Shaping an antibody against a Rap1a immunity protein domain

The surface covered by this antibody consisted of two helical stretches and the short loop between them, a patch mixing aromatic and small polar side chains. It belonged to a Rap1a immunity protein domain-containing protein from Comamonadaceae. Every structure and outcome described here was computed, and none was measured in an experiment.

The target sequence was: MRFAMKIICTAAIAACSVAHSADSAGKYYHGGGVGSVECPEFVNSISQAKTYGFGTPGYVNAMHGYTMFVSGFQSAYNMLTPNTCEIFPAVSSNQALSWVENYCRKNPLAKFATGVAALAMSLHSQRLQSCPR

The starting antibody Fv was: VH: EVQLQESGPSLVKPSQTLSLTCSVTGDSVASNAWSWIRKFPGNKLEYMGYIDPKLIIYYHPSLKSRISITRDTSKNQYYLQLNSVTTEDTATYYCASLSSFVWGAGTTVTVSS VL: DIVLTQSPATLSVTPGDSVSLSCRASQSVDDELHWYQQKSHESPRLLIKYATTLESGIPSRFSGSGSGTDFTLSINSVETEDFGMYFCQQRYQGPHTFGGGTKLEIK

The two are predicted to dock like this:
Amino acid sequence: MRFAMKIICTAAIAACSVAHSADSAGKYYHGGGVGSVECPEFVNSISQAKTYGFGTPGYVNAMHGYTMFVSGFQSAYNMLTPNTCEIFPAVSSNQALSWVENYCRKNPLAKFATGVAALAMSLHSQRLQSCPR
Amino acid sequence: EVQLQESGPSLVKPSQTLSLTCSVTGDSVASNAWSWIRKFPGNKLEYMGYIDPKLIIYYHPSLKSRISITRDTSKNQYYLQLNSVTTEDTATYYCASLSSFVWGAGTTVTVSS
Amino acid sequence: DIVLTQSPATLSVTPGDSVSLSCRASQSVDDELHWYQQKSHESPRLLIKYATTLESGIPSRFSGSGSGTDFTLSINSVETEDFGMYFCQQRYQGPHTFGGGTKLEIK
Repeated sequence: MRFAMKIICTAAIAACSVAHSADSAGKYYHGGGVGSVECPEFVNSISQAKTYGFGTPGYVNAMHGYTMFVSGFQSAYNMLTPNTCEIFPAVSSNQALSWVENYCRKNPLAKFATGVAALAMSLHSQRLQSCPR
Repeated sequence: EVQLQESGPSLVKPSQTLSLTCSVTGDSVASNAWSWIRKFPGNKLEYMGYIDPKLIIYYHPSLKSRISITRDTSKNQYYLQLNSVTTEDTATYYCASLSSFVWGAGTTVTVSS
Repeated sequence: DIVLTQSPATLSVTPGDSVSLSCRASQSVDDELHWYQQKSHESPRLLIKYATTLESGIPSRFSGSGSGTDFTLSINSVETEDFGMYFCQQRYQGPHTFGGGTKLEIK
């Protein structure tokens, strides 16, 4: 007789997924733009952009698409996620891009949009739920 | 492999325009971003600005009203103009590659009457 | 603007001594901190890029450490050719800025 071990001792790991998003198998189409850019290309782009320095016109031009994607994602997340005023309450666009750069260096098969989603998932429990009056 | 050489006048009178040339060898001036940097008497360094392959230009805010950086791809050169100079613009001027950390030899410009 | 404060302003040593030069940033510059040597009447020479990466052709007695706001250039067993000025530079954000320099001189 073999004892069937309940897998419930590992069920805490499954809580990393955003509940009830995407289709029932956890799949979705990417919307295009820089969101579908692969991680190695993003890493190369931000590495080259950094040589200009933050806030200079060369940096702003090189990173514009990625900054706009992060802002668009942030707005949609805030708008569509229950009990959410702000997913990135203390995270500037440049901090978000730096976080995603590190994610992409560790996940070369991922896409930029996947990295932005990972950032949001990592911050979800710490989000601002109610906007100040 | 990339080499940068500054050229221009060593003496400029107050209120005139300082014009410097950087000649680039070992790379195309159109393919990279290029900087101007100056070192004042007393060893203070100031980053002046850059020009990039798309002709996007950055100027230090304190110089923005009187600085111009341009390039000429047929001569493989880029240029600094600094208008309305004063004695406080006396410095050694360097051209430099933004991405490869390479500096030119520098040219000393004195602004005096 | 990000201010880089180098200390000491002057460091007098005997060849063979080991030394450390400090550069402190007024805010984080991550690893975008670079070290140059400049001898009299010469252009600056890159020693260390990205806080810790030794530039090709630079002797291994030079090393860099730190991140964020506190950075150190170390020279193990100073040689007579090492005397001169040392500058740190941040390229983290515009305007790019330099430290005031440390003069390494013979005692």

Residues were numbered sequentially along each chain, not by an antibody numbering scheme. Each mutant was made from the working design, the best one up to that point, and compared with it.

The first swap was heavy-chain L98→M in CDR-H3, where the leucine packed against target Y52. Predicted binding was reduced, and the mutant could not be placed on the target with confidence. Methionine is also hydrophobic, but its longer, more flexible chain may have supported the ring less well than branched leucine.

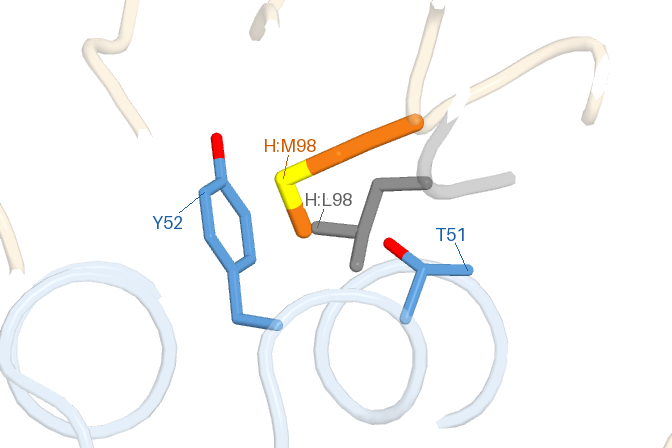
Heavy-chain L98→M is shown near target T51 and Y52, with the old side chain in gray, the new one in orange and target residues in blue. Dashes in these pictures mark polar contacts in a single prediction; only those that persist from model to model count as bonds in the text.

Heavy-chain A33→P/light-chain E32→R changed two residues at the edge of contact: the alanine grazed target Y52, and the glutamate grazed target K50. The pair improved predicted binding and became the working design. The proline now packed on target Y52, while the arginine lay against target K50 despite their like charges. Closer packing may have outweighed that repulsion, but neither swap could be credited alone.

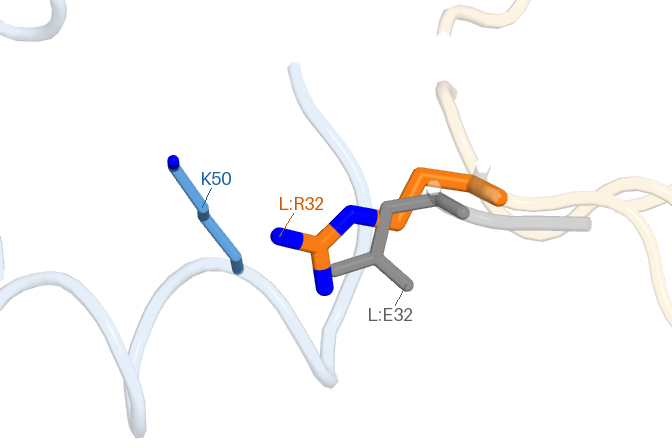
Light-chain E32→R is shown beside target K50.

Heavy-chain P33→F next put an aromatic ring in place of the proline resting on target Y52. Predicted binding fell sharply, with no reliable complex. Since alanine and proline had both fitted here, the space was probably too small for phenylalanine.

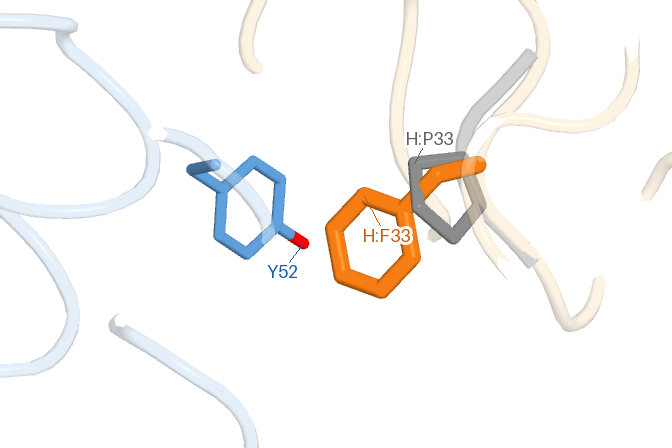
Heavy-chain P33→F is shown near target Y52, with the mutant laid onto the earlier design's pose.

In CDR-L3, light-chain Y92→F removed the hydroxyl from a tyrosine that packed on target F54 and shared a backbone-to-backbone hydrogen bond with it. Predicted binding was essentially unchanged, and the tyrosine stayed. The backbone bond survived although the packing dropped away, suggesting that neither the hydroxyl nor that packing contributed much.

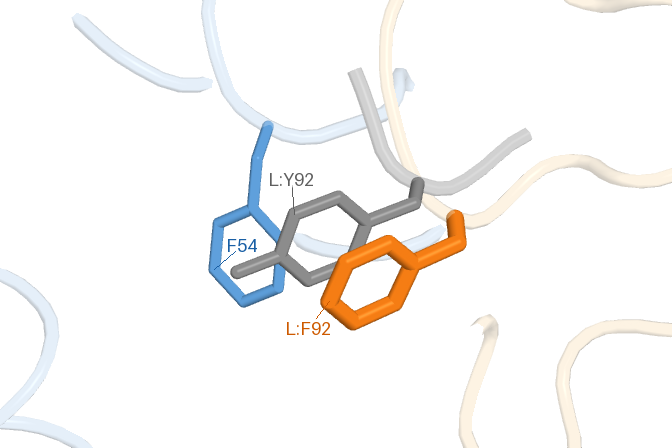
Light-chain Y92→F is shown beside target F54.

Heavy-chain P33→A/Y58→D altered the proline on target Y52 and a CDR-H2 tyrosine lying against target T56 and P57. A large reduction in predicted binding followed, and no dependable pose emerged. Alanine had been tolerated in the starting design, which cast suspicion on the short, charged aspartate as a poor partner for the nonpolar ring of target P57. The two effects were not separated, however.

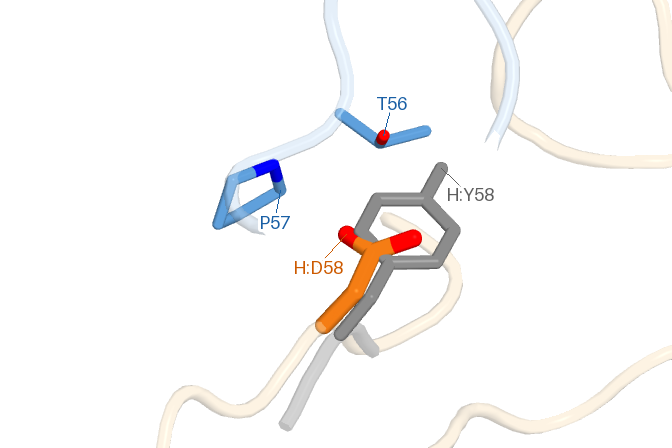
Heavy-chain Y58→D is shown near target T56 and P57.

Heavy-chain Y50→L replaced a CDR-H2 tyrosine that packed on target Y52, T56 and G58 and hydrogen-bonded to target T56 and the backbone of target G58. Predicted binding was greatly reduced, leaving the mutant without a credible position on the target. Leucine offered neither a flat ring nor a hydroxyl, and the loss of either could have been responsible.

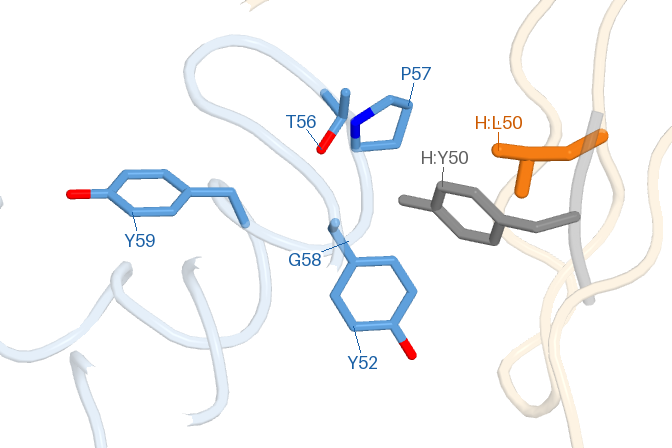
Heavy-chain Y50→L is shown with target Y52, T56, P57, G58 and Y59.

In heavy-chain K54→L/light-chain H96→S, the original lysine only brushed target N61, while the histidine hydrogen-bonded to the backbone of target Y52. Here predicted binding dropped steeply, and the arrangement of the complex became uncertain. Serine may have been too short to reach the backbone as histidine did, though a cost from the leucine could not be excluded.

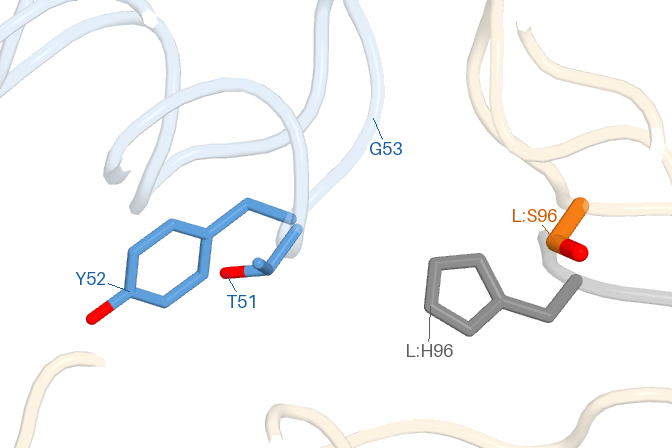
Light-chain H96→S is shown near target T51, Y52 and G53.

Light-chain Y92→R returned to the tyrosine that met target F54 through both backbone and side chain. This swap reduced predicted binding. Arginine kept the hydrogen bond and the packing, so the contacts did not explain the decline. Given the result with phenylalanine, the position may have preferred a neutral ring to a flexible, charged chain.

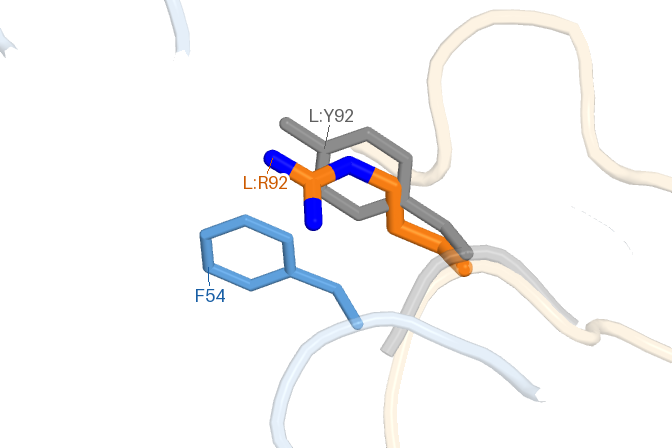
Light-chain Y92→R is shown beside target F54.

One position earlier, light-chain R91→P replaced an arginine in only faint contact with target K50 and G53. Predicted binding improved, and the proline entered the working design. It made only glancing contact with target K50, Y52 and G53, too little to account for the gain. Removing a positive charge near the target lysine may have helped, as may a stiffer CDR-L3.

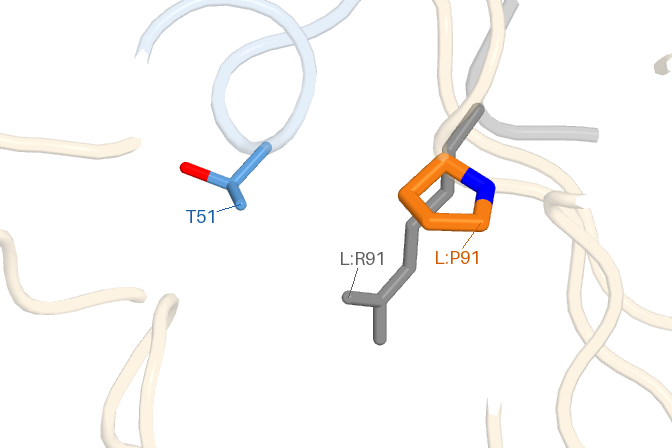
Light-chain R91→P is shown near target T51.

Heavy-chain Y50→F deleted just the hydroxyl of the tyrosine that packed among target Y52, T56 and G58 and hydrogen-bonded to the latter two. The result was a severe reduction in predicted binding, with no trustworthy pose. The ring alone was not enough. Together with the leucine mutant, this pointed to the hydroxyl and its hydrogen bonds as an anchor of the interface.

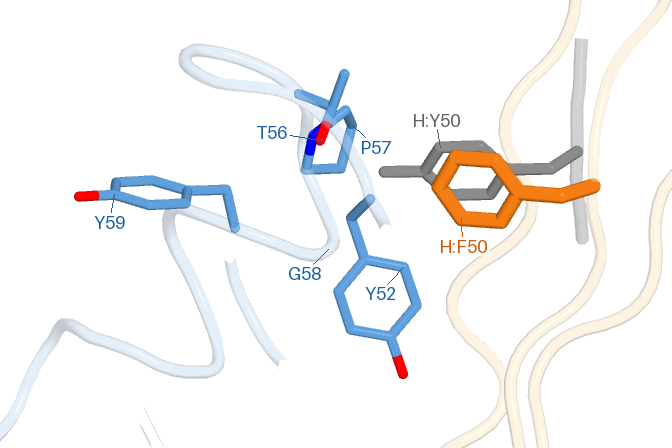
Heavy-chain Y50→F is shown with target Y52, T56, P57, G58 and Y59.

Heavy-chain Y58→L/light-chain Y50→D exchanged two tyrosines, the first lying on target T56 and P57 and the second having no consistent contact with the target. Predicted binding was much reduced, and no convincing complex formed in the prediction. Leucine may have covered the target proline poorly, or the aspartate may have disturbed the antibody's own loops. This mutant could not distinguish the two.

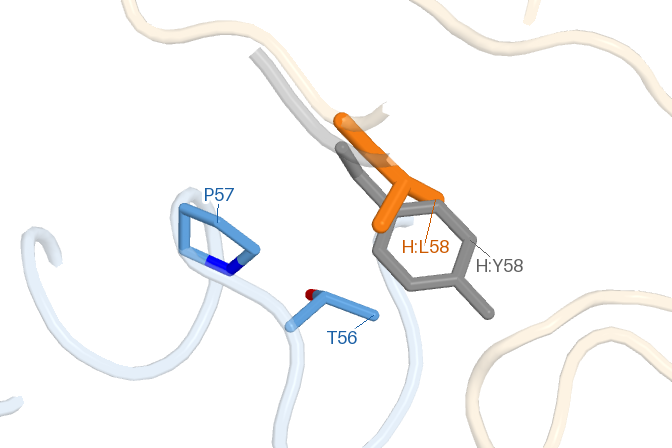
Heavy-chain Y58→L is shown near target T56 and P57.

Within CDR-H2, heavy-chain P53→T/I56→F changed a proline that skimmed target Y52 and an isoleucine packed on target P57 and N61. Together they reduced predicted binding. Phenylalanine kept the isoleucine's partners, threonine made no lasting contact, and heavy-chain L98 gained packing on target T51. Heavy-chain D52, however, lost its hydrogen bond to target Y52. Either swap might have shifted the loop enough to break it.

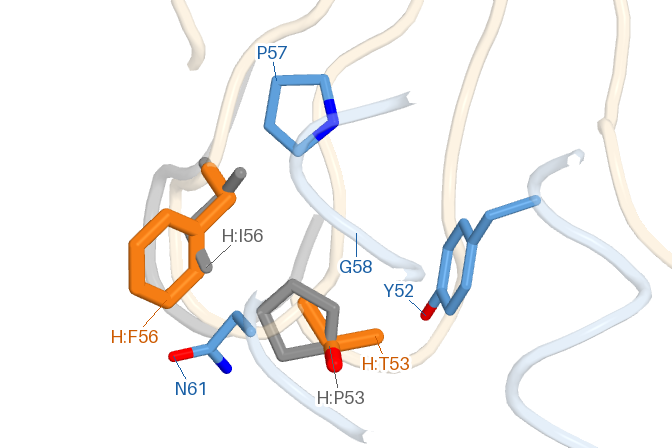
Heavy-chain P53→T/I56→F is shown with target Y52, P57, G58 and N61.

Light-chain P91→F placed a large ring where the proline lightly touched target K50, Y52 and G53. This left predicted binding about the same, so proline was retained. Phenylalanine packed on target K50 and T51, heavy-chain K54 gained a hydrogen bond to target N61, and heavy-chain L98 gained packing and a backbone hydrogen bond with target T51. The added contacts brought no net benefit, perhaps because they only offset the loss of proline's rigidity.

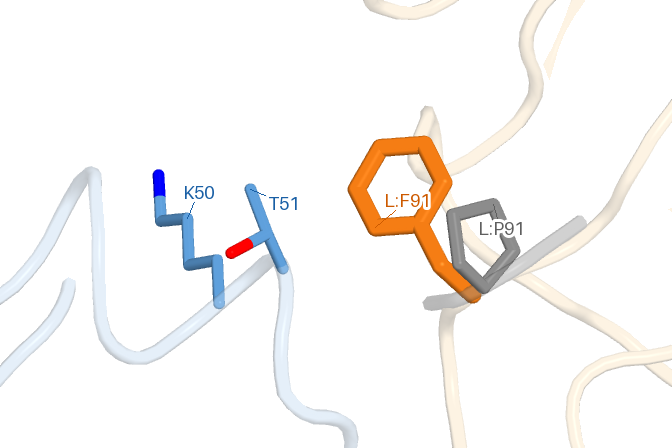
Light-chain P91→F is shown beside target K50 and T51.

Heavy-chain S99→R lengthened a CDR-H3 residue that had no regular contact with the target. With it, predicted binding improved, and this mutant became the working design. Arginine packed on target Q48 and T51 and hydrogen-bonded to both, while the neighboring heavy-chain L98 also packed on target T51. The long side chain probably helped by carrying hydrogen-bond donors to polar groups on the helix that serine could not reach.

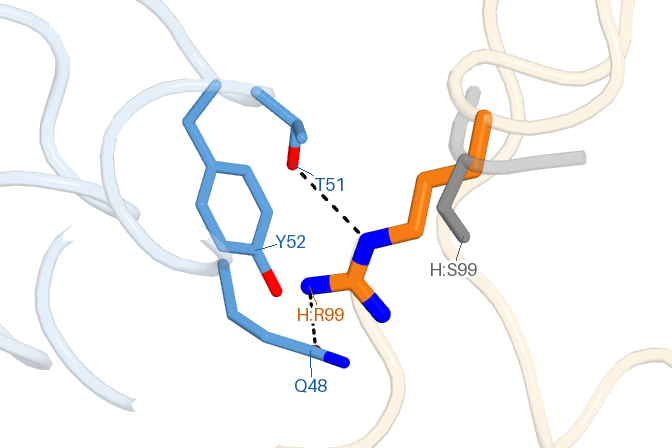
Heavy-chain S99→R is shown with target Q48, T51 and Y52.

Light-chain G94→M added a side chain to a glycine whose backbone hydrogen-bonded to that of target F54. Predicted binding suffered a large reduction, and the antibody no longer had a well-defined pose. Backbone pairing requires a close approach, so methionine may have crowded the target loop or disfavored a conformation available to glycine.

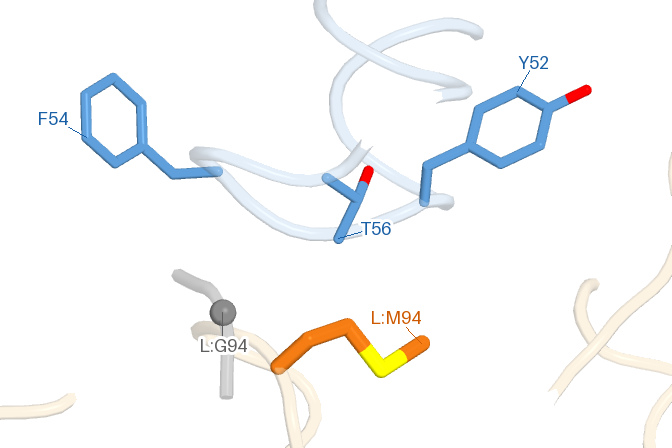
Light-chain G94→M is shown near target Y52, F54 and T56.

Heavy-chain Y58→N/light-chain Y92→H replaced the tyrosine on target T56 and P57 and the tyrosine paired with target F54. Predicted binding was reduced. Both new residues kept their predecessors' contacts, but heavy-chain R99 lost its hydrogen bond to target Q48. The smaller side chains may have let the antibody settle differently, although the responsible swap remained unknown.

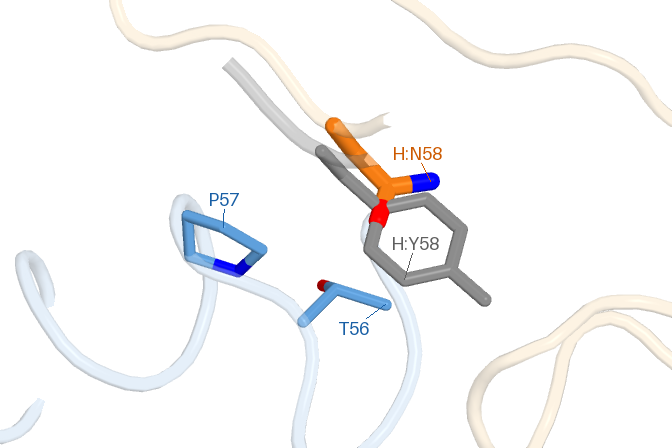
Heavy-chain Y58→N is shown beside target T56 and P57.

Light-chain P91→W/Y92→Q altered the proline grazing target K50, Y52 and G53 along with the tyrosine against target F54. The combination strongly reduced predicted binding. Tryptophan packed on target T51, glutamine kept only the backbone bond to target F54, and heavy-chain R99 again lost its bond to target Q48. Phenylalanine had been tolerated at each position separately, so excess bulk at the first or loss of the ring at the second were both plausible causes.

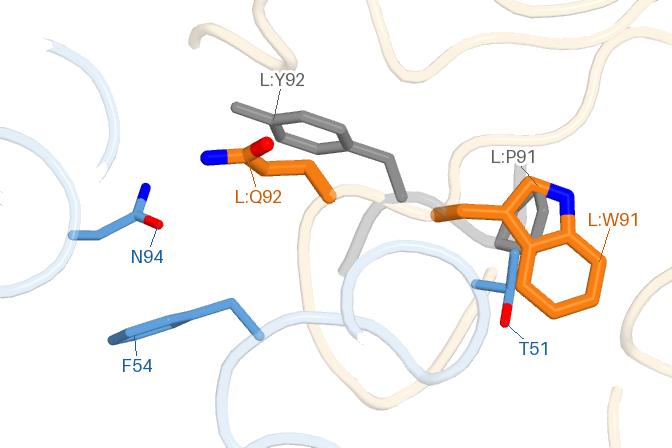
Light-chain P91→W/Y92→Q is shown with target T51, F54 and N94.

The best design overall carried heavy-chain A33→P/S99→R and light-chain E32→R/R91→P. Its predicted binding was greatly improved over the start, though the modelled interface was only moderately confident.

Its sequences were: VH: EVQLQESGPSLVKPSQTLSLTCSVTGDSVASNPWSWIRKFPGNKLEYMGYIDPKLIIYYHPSLKSRISITRDTSKNQYYLQLNSVTTEDTATYYCASLRSFVWGAGTTVTVSS VL: DIVLTQSPATLSVTPGDSVSLSCRASQSVDDRLHWYQQKSHESPRLLIKYATTLESGIPSRFSGSGSGTDFTLSINSVETEDFGMYFCQQPYQGPHTFGGGTKLEIK

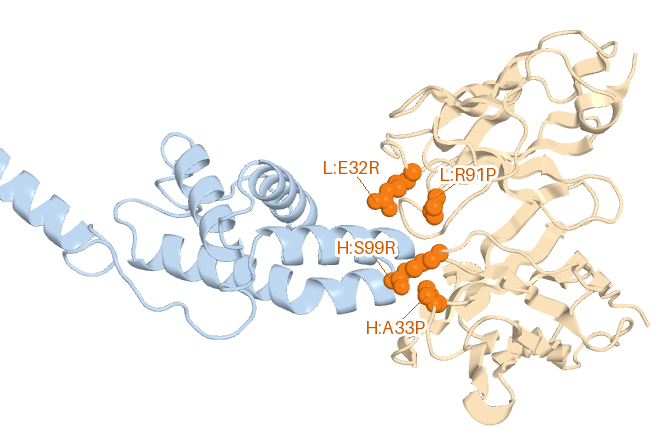
The whole final complex is shown with the target in pale blue, the binder in pale orange and the side chains that differ from the start as orange spheres.

The predictions favored a binder that surrounded target Y52, with a compact proline at heavy-chain 33, leucine at heavy-chain 98, and hydrogen bonds from heavy-chain D52 and light-chain H96. Heavy-chain 50 needed tyrosine, with a hydroxyl for target T56 and G58. Heavy-chain I56 and Y58 covered target P57, and every mutant replacing them fared worse, though always alongside another swap. Target F54 was best met by backbone pairing with a neutral aromatic residue at light-chain 92 and glycine at light-chain 94.

Along the first helix, the predictions favored a long hydrogen-bond donor at heavy-chain 99 for target Q48 and T51, and proline or phenylalanine over arginine at light-chain 91. Light-chain R32 was supported only as part of a pair. The changes to avoid were bulk at heavy-chain 33 or light-chain 94, methionine at heavy-chain 98, arginine at light-chain 92, and above all the loss of the heavy-chain Y50 hydroxyl.